Mutating a nanobody against a DeoR family transcriptional regulator

The target is a DeoR family transcriptional regulator from Bacillales, possibly a single domain of it: MNELVASIRSEKSPLSGQSHRSSGNFSTEVLPTGTKRLLWEVVGGGVDPYDITFDVKKDVSGGSDPTELSGVISGNTSKVINARSLYIANPSGAQSSFIVNVYVVL

The starting nanobody, numbered sequentially along its chain: EVQLVESGGGLVKPGGSLRLSCAASGFTFSLNHMAWFRQAPGKEREFVSAIRPLGLTKYARSVKGRFTISRDNAKNSLYLQMNSLRAEDTAVYYCAAVENPRTVELVSQYEYWGQGTLVTVSS

The two are predicted to dock like this:
């Protein structure tokens, strides 16, 4: 059973392609005990979820936001990213807004 | 050692059905995108279908509506139900796996491959 811990909305922007919202706290203290990986699933976007790619960035104060994941497609996993806020950047392939649901894998 | 072993191929008449299986070992099946590819004689290996860890799927246009991919993460197994088979479906069918591809349709993205099972659709 994979627990949903965040839903991050992303809109295709003609200017930047960055998310207009961020959600979810990914600090190790608030994730379920034993979480080993995060799993990223796309919903919406007006096309097959496999046709959408995106990056994941950490929202930091000051300086450039680090890119934590690059070129992600629906169904990919990652290590836990210890962050108070993550957002979707550089979405490609979508024809409308989409949501990235983030699940934990124990 | 990673192994992918396909089975279920054979000779079938047009309009018939076959079910392919792929038994996997040596890697974390539940974290991998799984796919079927096929290769007819003299042709390049082509995408048939993919299924991601949580079970959502994609199909090549030529098989959509006729083929159904599925997975059983508890048994480390991948399946392809092939209905309404046509002569052009004749090929060697390969099971493939990859963790975190950038696209699921490209042969070059896949890390692990089975040896293939032959499907022949003929009168």
């Amino acid at each position: 059973m994979n627990e949903l811990v965040a839903s991050i909305r992303s809109e295709k922007s003609p200017l930047s392609g960055q998310s207009h919202r961020s959600s979810g706290n990914f600090s190790t203290e608030v994730l379920p005990t034993g979480t080993k990986r995060l799993l990223w699933e796309v919903v919406g976007g007006g096309v097959d979820p496999y046709d959408i790619t995106f990056d994941v960035k950490k929202d930091v104060s000051g300086g450039s936001d680090p890119t934590e994941l690059s070129g992600v497609i629906s169904g990919n996993t990652s290590k836990v990213i210890n962050a108070r806020s993550l957002y979707i950047a550089n979405p490609s392939g979508a024809q409308s807004s989409f949501i990235v649901n983030v699940y934990v894998v124990l | 050692e990673v192994q992918l072993v396909e089975s279920g191929g054979g000779l079938v008449k047009p309009g018939g059905s076959l079910r392919l299986s792929c038994a996997a070992s040596g890697f974390t099946f539940s974290l991998n995108h799984m796919a079927w590819f096929r290769q007819a004689p003299g042709k390049e290996r082509e995408f048939v279908s993919a299924i991601r860890p949580l079970g959502l799927t994609k199909y090549a246009r030529s098989v959509k509506g006729r083929f159904t991919i599925s997975r059983d993460n508890a048994k480390n197994s991948l399946y392809l139900q092939m209905n309404s088979l046509r002569a052009e479906d004749t090929a060697v069918y390969y099971c493939a796996a990859v963790e975190n591809p950038r696209t699921v349709e490209l042969v070059s993205q896949y890390e692990y491959w089975g040896q293939g099972t032959l499907v022949t659709v003929s009168s």

Every structure and change in binding described here is a computer prediction rather than a measurement.

Q: What do Lys58Arg in CDR2 and Pro101Leu in CDR3 do to the starting design, our first baseline?

A: The variant ranks worse and is dropped. Arg58 keeps lysine's salt bridge to target Asp51 and adds one to Asp48. Leu101 retains the backbone hydrogen bond to target Asn76 and gains packing against Tyr50 and Ile73. These apparent gains do not explain the result.

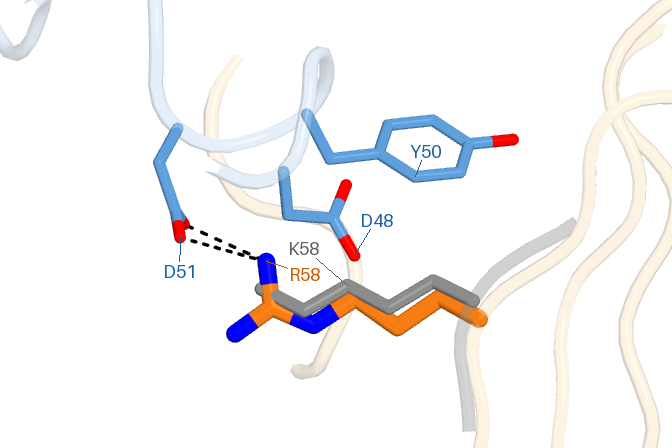
Lys58Arg beside target Asp48, Tyr50 and Asp51, with the old side chain gray, the new one orange and target residues blue. Throughout, dashed lines are the polar contacts of just the one model drawn; some don't hold up in repeat predictions, and the text doesn't count them.

Q: What if Lys58Arg comes with His33Phe in CDR1 and Glu99Arg in CDR3?

A: This is expected to be a weaker binder, so the baseline stays. Arg58 again bridges to target Asp48 and Asp51, but Phe33 cannot make histidine's hydrogen bonds to target Tyr50, Gly75 and Asn76. Glu99's salt bridge to target Arg37 gives way to neighboring positive charges, a plausible penalty.

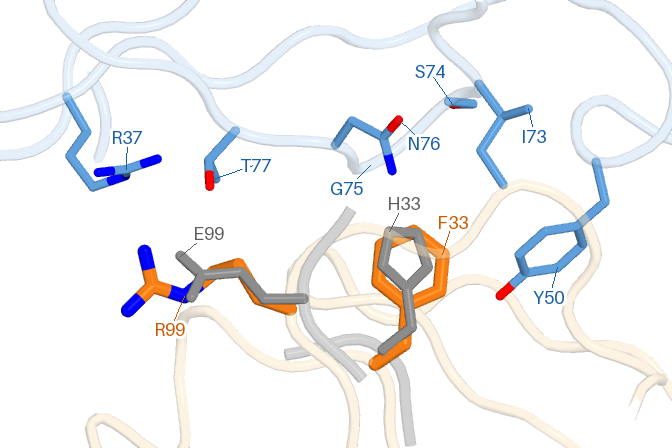
His33Phe and Glu99Arg with target Arg37, Tyr50, Ile73, Gly75 and Asn76.

Q: How does Lys58Arg fare alongside Thr103Asn in CDR3?

A: The pair ranks better and enters the baseline. Binder position 103 only grazes target Ile73 with either side chain. Arginine's broad charged group reaches target Asp48 as well as Asp51, which may outweigh losing His33's packing on target Ile73 and Arg52's hydrogen bonds to target Tyr50 and Ser74. Neither mutation is tested alone, however.

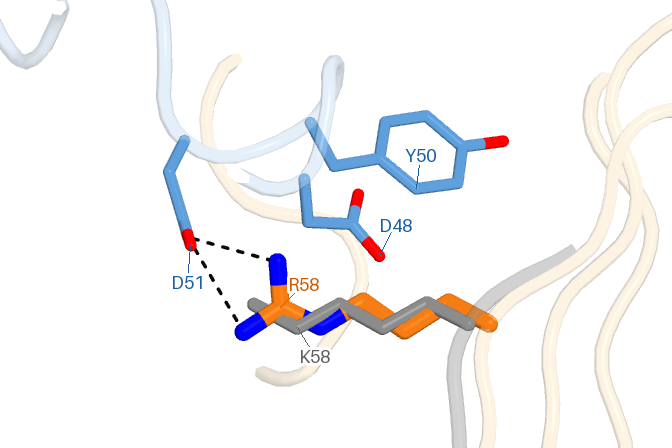
Lys58Arg with target Asp48, Tyr50 and Asp51.

Q: What follows from Leu31Ser in CDR1 and Leu54Tyr in CDR2?

A: The design ranks far worse, and both leucines stay. In the baseline, Leu31 rests against target Arg37 and Val105, and Leu54 against target Leu39, Glu41 and Tyr103. The variant cannot be placed reliably on the target, so lost nonpolar contact at serine and crowding by tyrosine are only guesses.

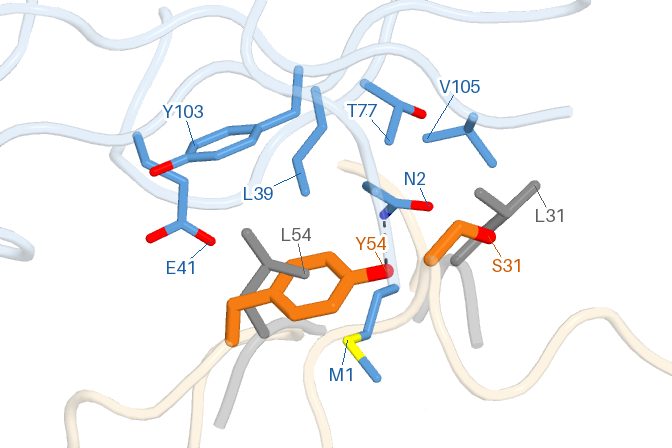
Leu31Ser and Leu54Tyr with target Leu39, Glu41, Tyr103 and Val105.

Q: How about Ala50Phe and Arg52Ile, both in CDR2?

A: A much weaker binder is expected, and neither is kept. The binder's Phe50 packs against target Tyr50, which alanine hardly reaches, but Ile52 gives up arginine's contacts with target Pro49 and Ser74. Binder His33 also loses its hold on Tyr50, suggesting that the new shapes disturb the fit around that ring.

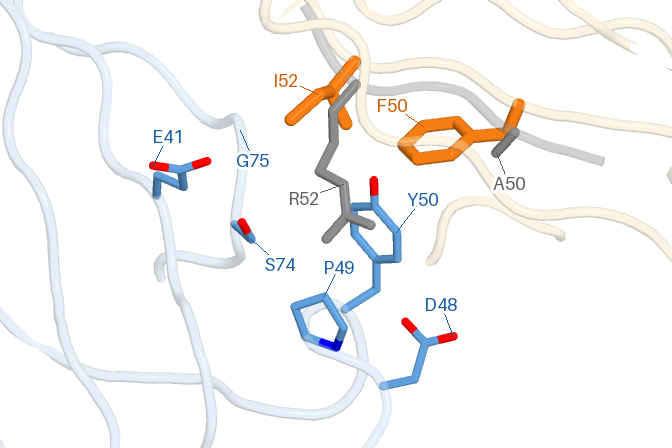
Ala50Phe and Arg52Ile near target Pro49, Tyr50, Ser74 and Gly75.

Q: What happens with His33Phe, Arg52Asn and Pro101Thr, one in each CDR?

A: This combination ranks better and becomes the baseline. Phe33 trades histidine's hydrogen bonds for wider packing across target Tyr50, Ile73, Gly75 and Asn76. Where Arg52 only packs, Asn52 hydrogen bonds to target Tyr50 and the Ser74 backbone, perhaps making up for those lost bonds. Thr101 preserves the backbone bond to target Asn76, and binder Leu56 gains a backbone bond to Tyr50. The credit belongs to the set.

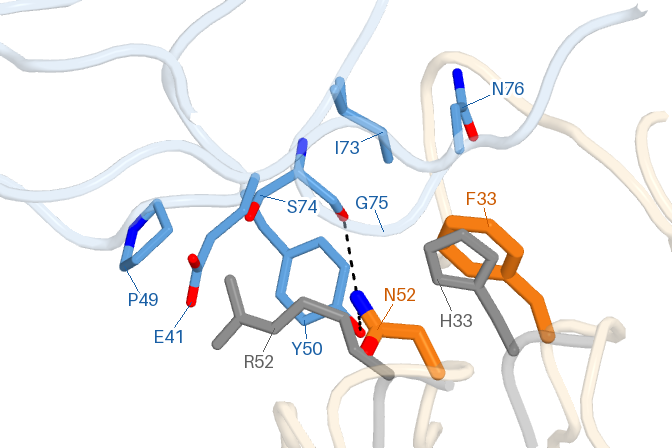
His33Phe and Arg52Asn among target Tyr50, Ile73, Ser74, Gly75 and Asn76.

Q: Where do the CDR2 mutations Ile51Val, Asn52Met and Thr57Asn lead?

A: They rank far worse and are discarded. No dependable binding arrangement emerges. Binder Ile51 and Thr57 only brush target Tyr50 in the baseline, so suspicion falls on methionine, which cannot reproduce Asn52's hydrogen bonds, although a change in loop shape is also possible.

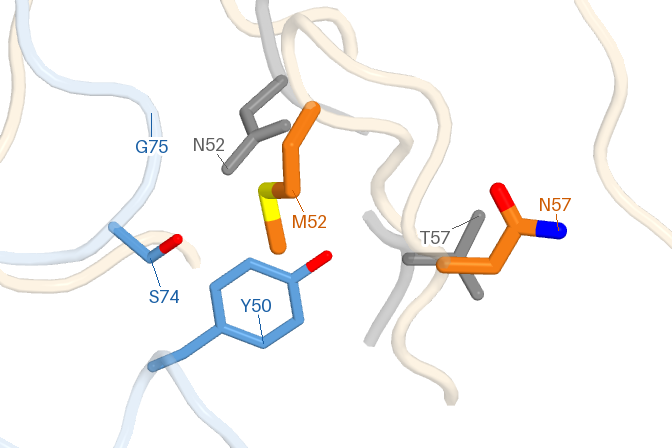
Asn52Met and Thr57Asn with target Tyr50, Ser74 and Gly75.

Q: What comes of Arg58Lys together with Thr101Tyr and Arg102Trp in CDR3?

A: The result is expected to be a far weaker binder, leaving the baseline unchanged. Lys58 still touches target Tyr50 but lacks the salt bridges to Asp48 and Asp51. Tyr101 exchanges the backbone bond to target Asn76 for packing on Ile73, and Trp102 loses arginine's contact with target Gly71. Binder Phe33 also parts from Tyr50. The bulky rings may be shifting the interface.

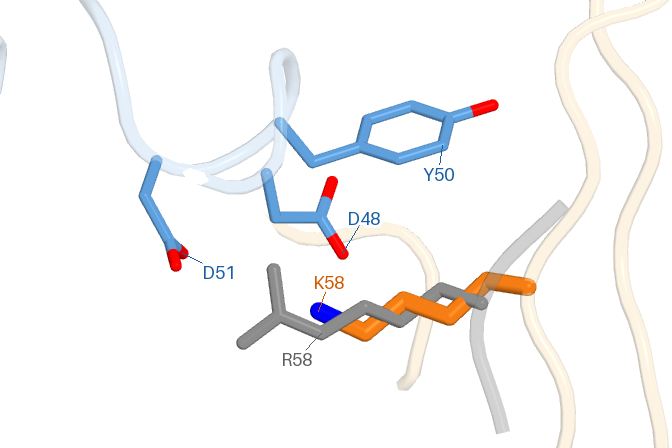
Arg58Lys beside target Asp48, Tyr50 and Asp51.

Q: How does CDR3 respond to Arg102Lys and Asn103Leu?

A: The variant ranks about the same and is not adopted. Lys102 lies against target Gly71 as arginine does, while Leu103 gives up only a faint touch on target Ile73. Binder Asn100 gains a hydrogen bond to target Asn76, and Phe33 loses its packing on target Tyr50, changes that may be minor or may cancel.

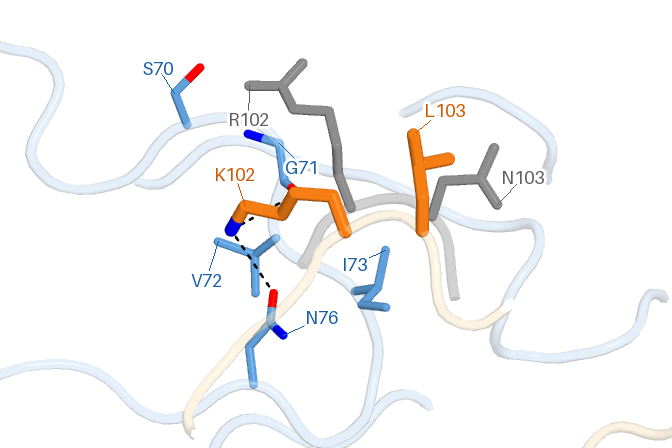
Arg102Lys and Asn103Leu near target Ser70, Gly71 and Ile73.

Q: What is the effect of Ile51Leu, Arg58Val and Arg102Ser?

A: Together they rank worse, and the baseline holds. Binder position 51 remains marginal, and Ser102 swaps packing on target Gly71 for a hydrogen bond to its backbone. Short, uncharged Val58 keeps contact with target Tyr50 but cannot pair with Asp48 or Asp51, which is the likeliest cost.

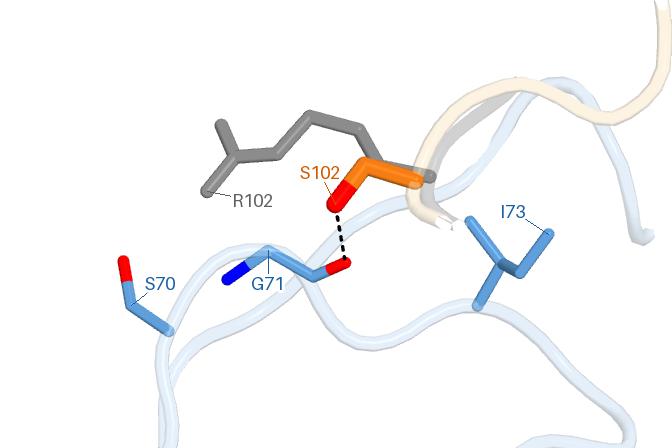
Arg102Ser with target Ser70, Gly71 and Ile73.

Q: And Arg58Gln combined with Glu99Arg?

A: A weaker binder is expected, so both are set aside. Neutral Gln58 packs against target Tyr50 without the salt bridges to Asp48 and Asp51. Arg99 again replaces attraction to target Arg37 with a like charge. Either electrostatic change could be responsible.

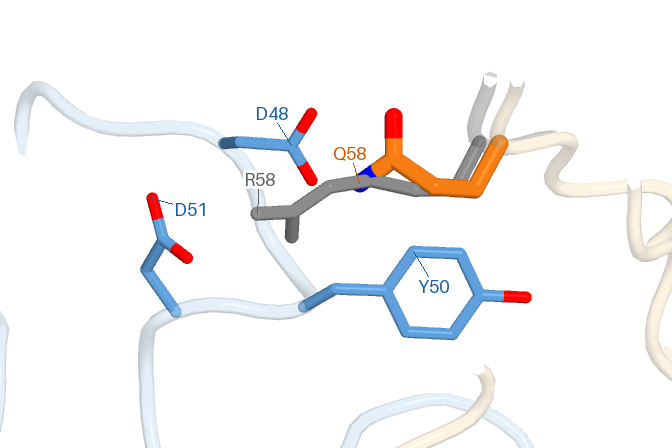
Arg58Gln beside target Asp48, Tyr50 and Asp51.

Q: What do Phe33Met, Arg58Ile and Asn103Trp bring?

A: This design ranks far worse and is dropped. Its position on the target is too uncertain for new contacts to be read. The mutations remove the ring lying against target Tyr50 and Ile73, take away the charge facing Asp48 and Asp51, and add bulk at the interface's edge. Their effects cannot be separated.

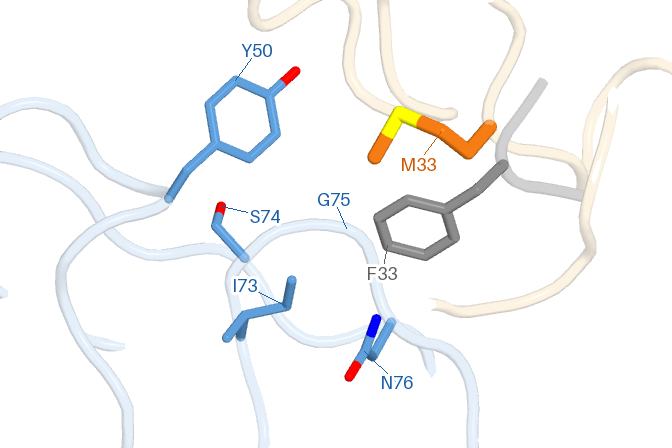
Phe33Met with target Tyr50, Ile73, Gly75 and Asn76.

Q: How do Leu54Ile and Leu56Asp in CDR2 fare with Asn100Asp in CDR3?

A: The variant is expected to be a much weaker binder, and none carries forward. Ile54 keeps leucine's contacts with target Leu39, Glu41 and Gly75. Asp56 stays against target Pro49 and Tyr50 and adds a hydrogen bond to Ser74, while Asp100 bonds to target Asn76 in place of the Thr77 backbone. The contacts hardly explain so large a drop, but partly burying new negative charges against an already acidic surface could be costly.

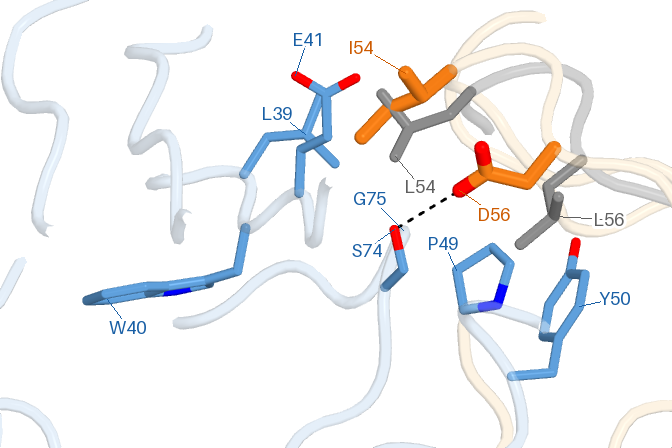
Leu54Ile and Leu56Asp with target Leu39, Glu41, Pro49, Tyr50 and Ser74.

Q: What about Leu31Met in CDR1 with Thr101Met and Val104Leu in CDR3?

A: They rank worse, so the baseline stands. Met31 adds target Arg37 to its contact with Val105, Met101 adds target Ile73 while keeping the backbone bond to Asn76, and Leu104 meets target Tyr50 as valine does. Binder Asn100, however, loses contact with target Asn76 and Thr77, hinting that the larger side chains displace CDR3.

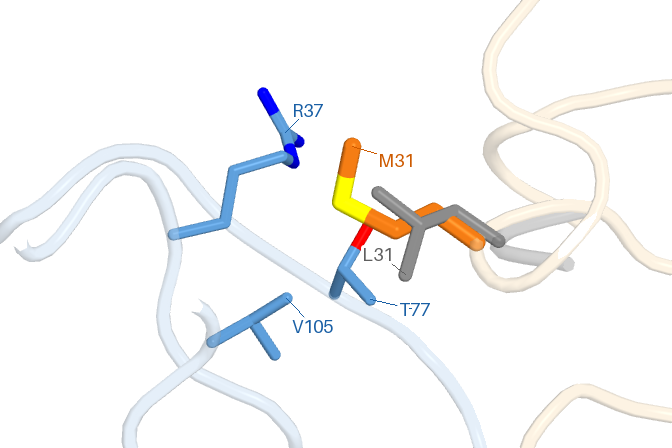
Leu31Met near target Arg37, Thr77 and Val105.

Q: What if Val104Leu accompanies Leu31Gln and Leu56Trp?

A: The set ranks far worse and is not kept. Polar Gln31 only skims target Val105, where leucine packs, and binder Leu54 loses target Gly75. Trp56 preserves the contacts with target Pro49 and Tyr50, and Leu104 still meets Tyr50. Looser packing may contribute, though it accounts poorly for the size of the drop.

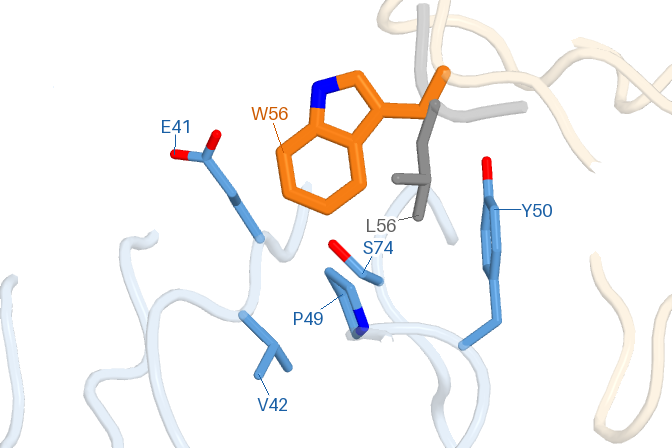
Leu56Trp with target Pro49, Tyr50 and Ser74.

Q: What results from Glu99Leu and Asn100Thr in CDR3?

A: The design is expected to be a stronger binder and becomes the baseline. Leu99 replaces the salt bridge to target Arg37 with packing against that residue. Thr100 stays against target Asn76 but lacks the hydrogen bond to the Thr77 backbone. Leucine may suit arginine's hydrocarbon stem and cost less to remove from water than glutamate, but neither mutation is isolated.

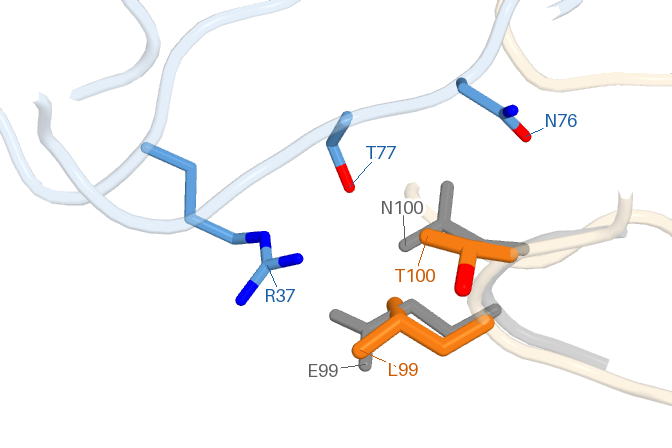
Glu99Leu and Asn100Thr with target Arg37, Asn76 and Thr77.

That design is the best overall, carrying His33Phe, Arg52Asn, Lys58Arg, Glu99Leu, Asn100Thr, Pro101Thr and Thr103Asn. It ranks far better than the start, and its interface is predicted with confidence.

Its sequence is: EVQLVESGGGLVKPGGSLRLSCAASGFTFSLNFMAWFRQAPGKEREFVSAINPLGLTRYARSVKGRFTISRDNAKNSLYLQMNSLRAEDTAVYYCAAVLTTRNVELVSQYEYWGQGTLVTVSS

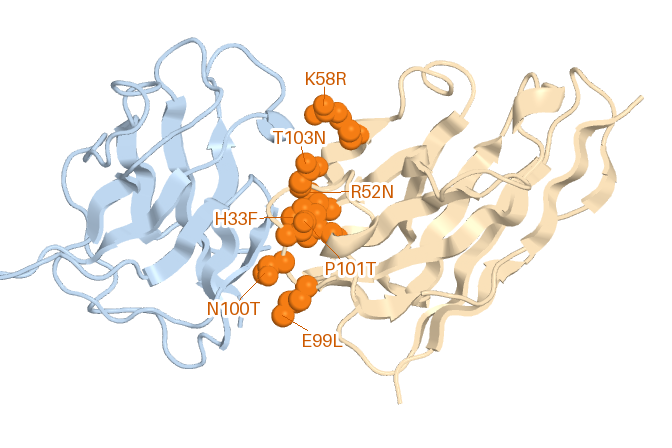
The whole final complex, with the target pale blue, the binder pale orange and side chains that differ from the start as orange spheres.

The predictions favor a binder that surrounds target Tyr50, using an aromatic Phe33, a small hydrogen-bonding Asn52, and aliphatic Leu56 and Val104. Next to them they favor Arg58, whose long, positive side chain pairs with target Asp48 and Asp51. Leucines at binder positions 31, 54 and 99 cover target Val105, Leu39 and Arg37, respectively. In CDR3, compact Thr100 packs against target Asn76, Thr101 bonds to it through the backbone, and either arginine or lysine at 102 reaches target Gly71.

The predictions disfavor designs that remove the charge at binder position 58, put a positive charge at 99, add acids at 56 and 100, make 31 polar, make 52 hydrophobic, or enlarge 101 or 104. Because the mutations all come in groups, these preferences are inferences from combinations, and an added contact is no guarantee of stronger predicted binding.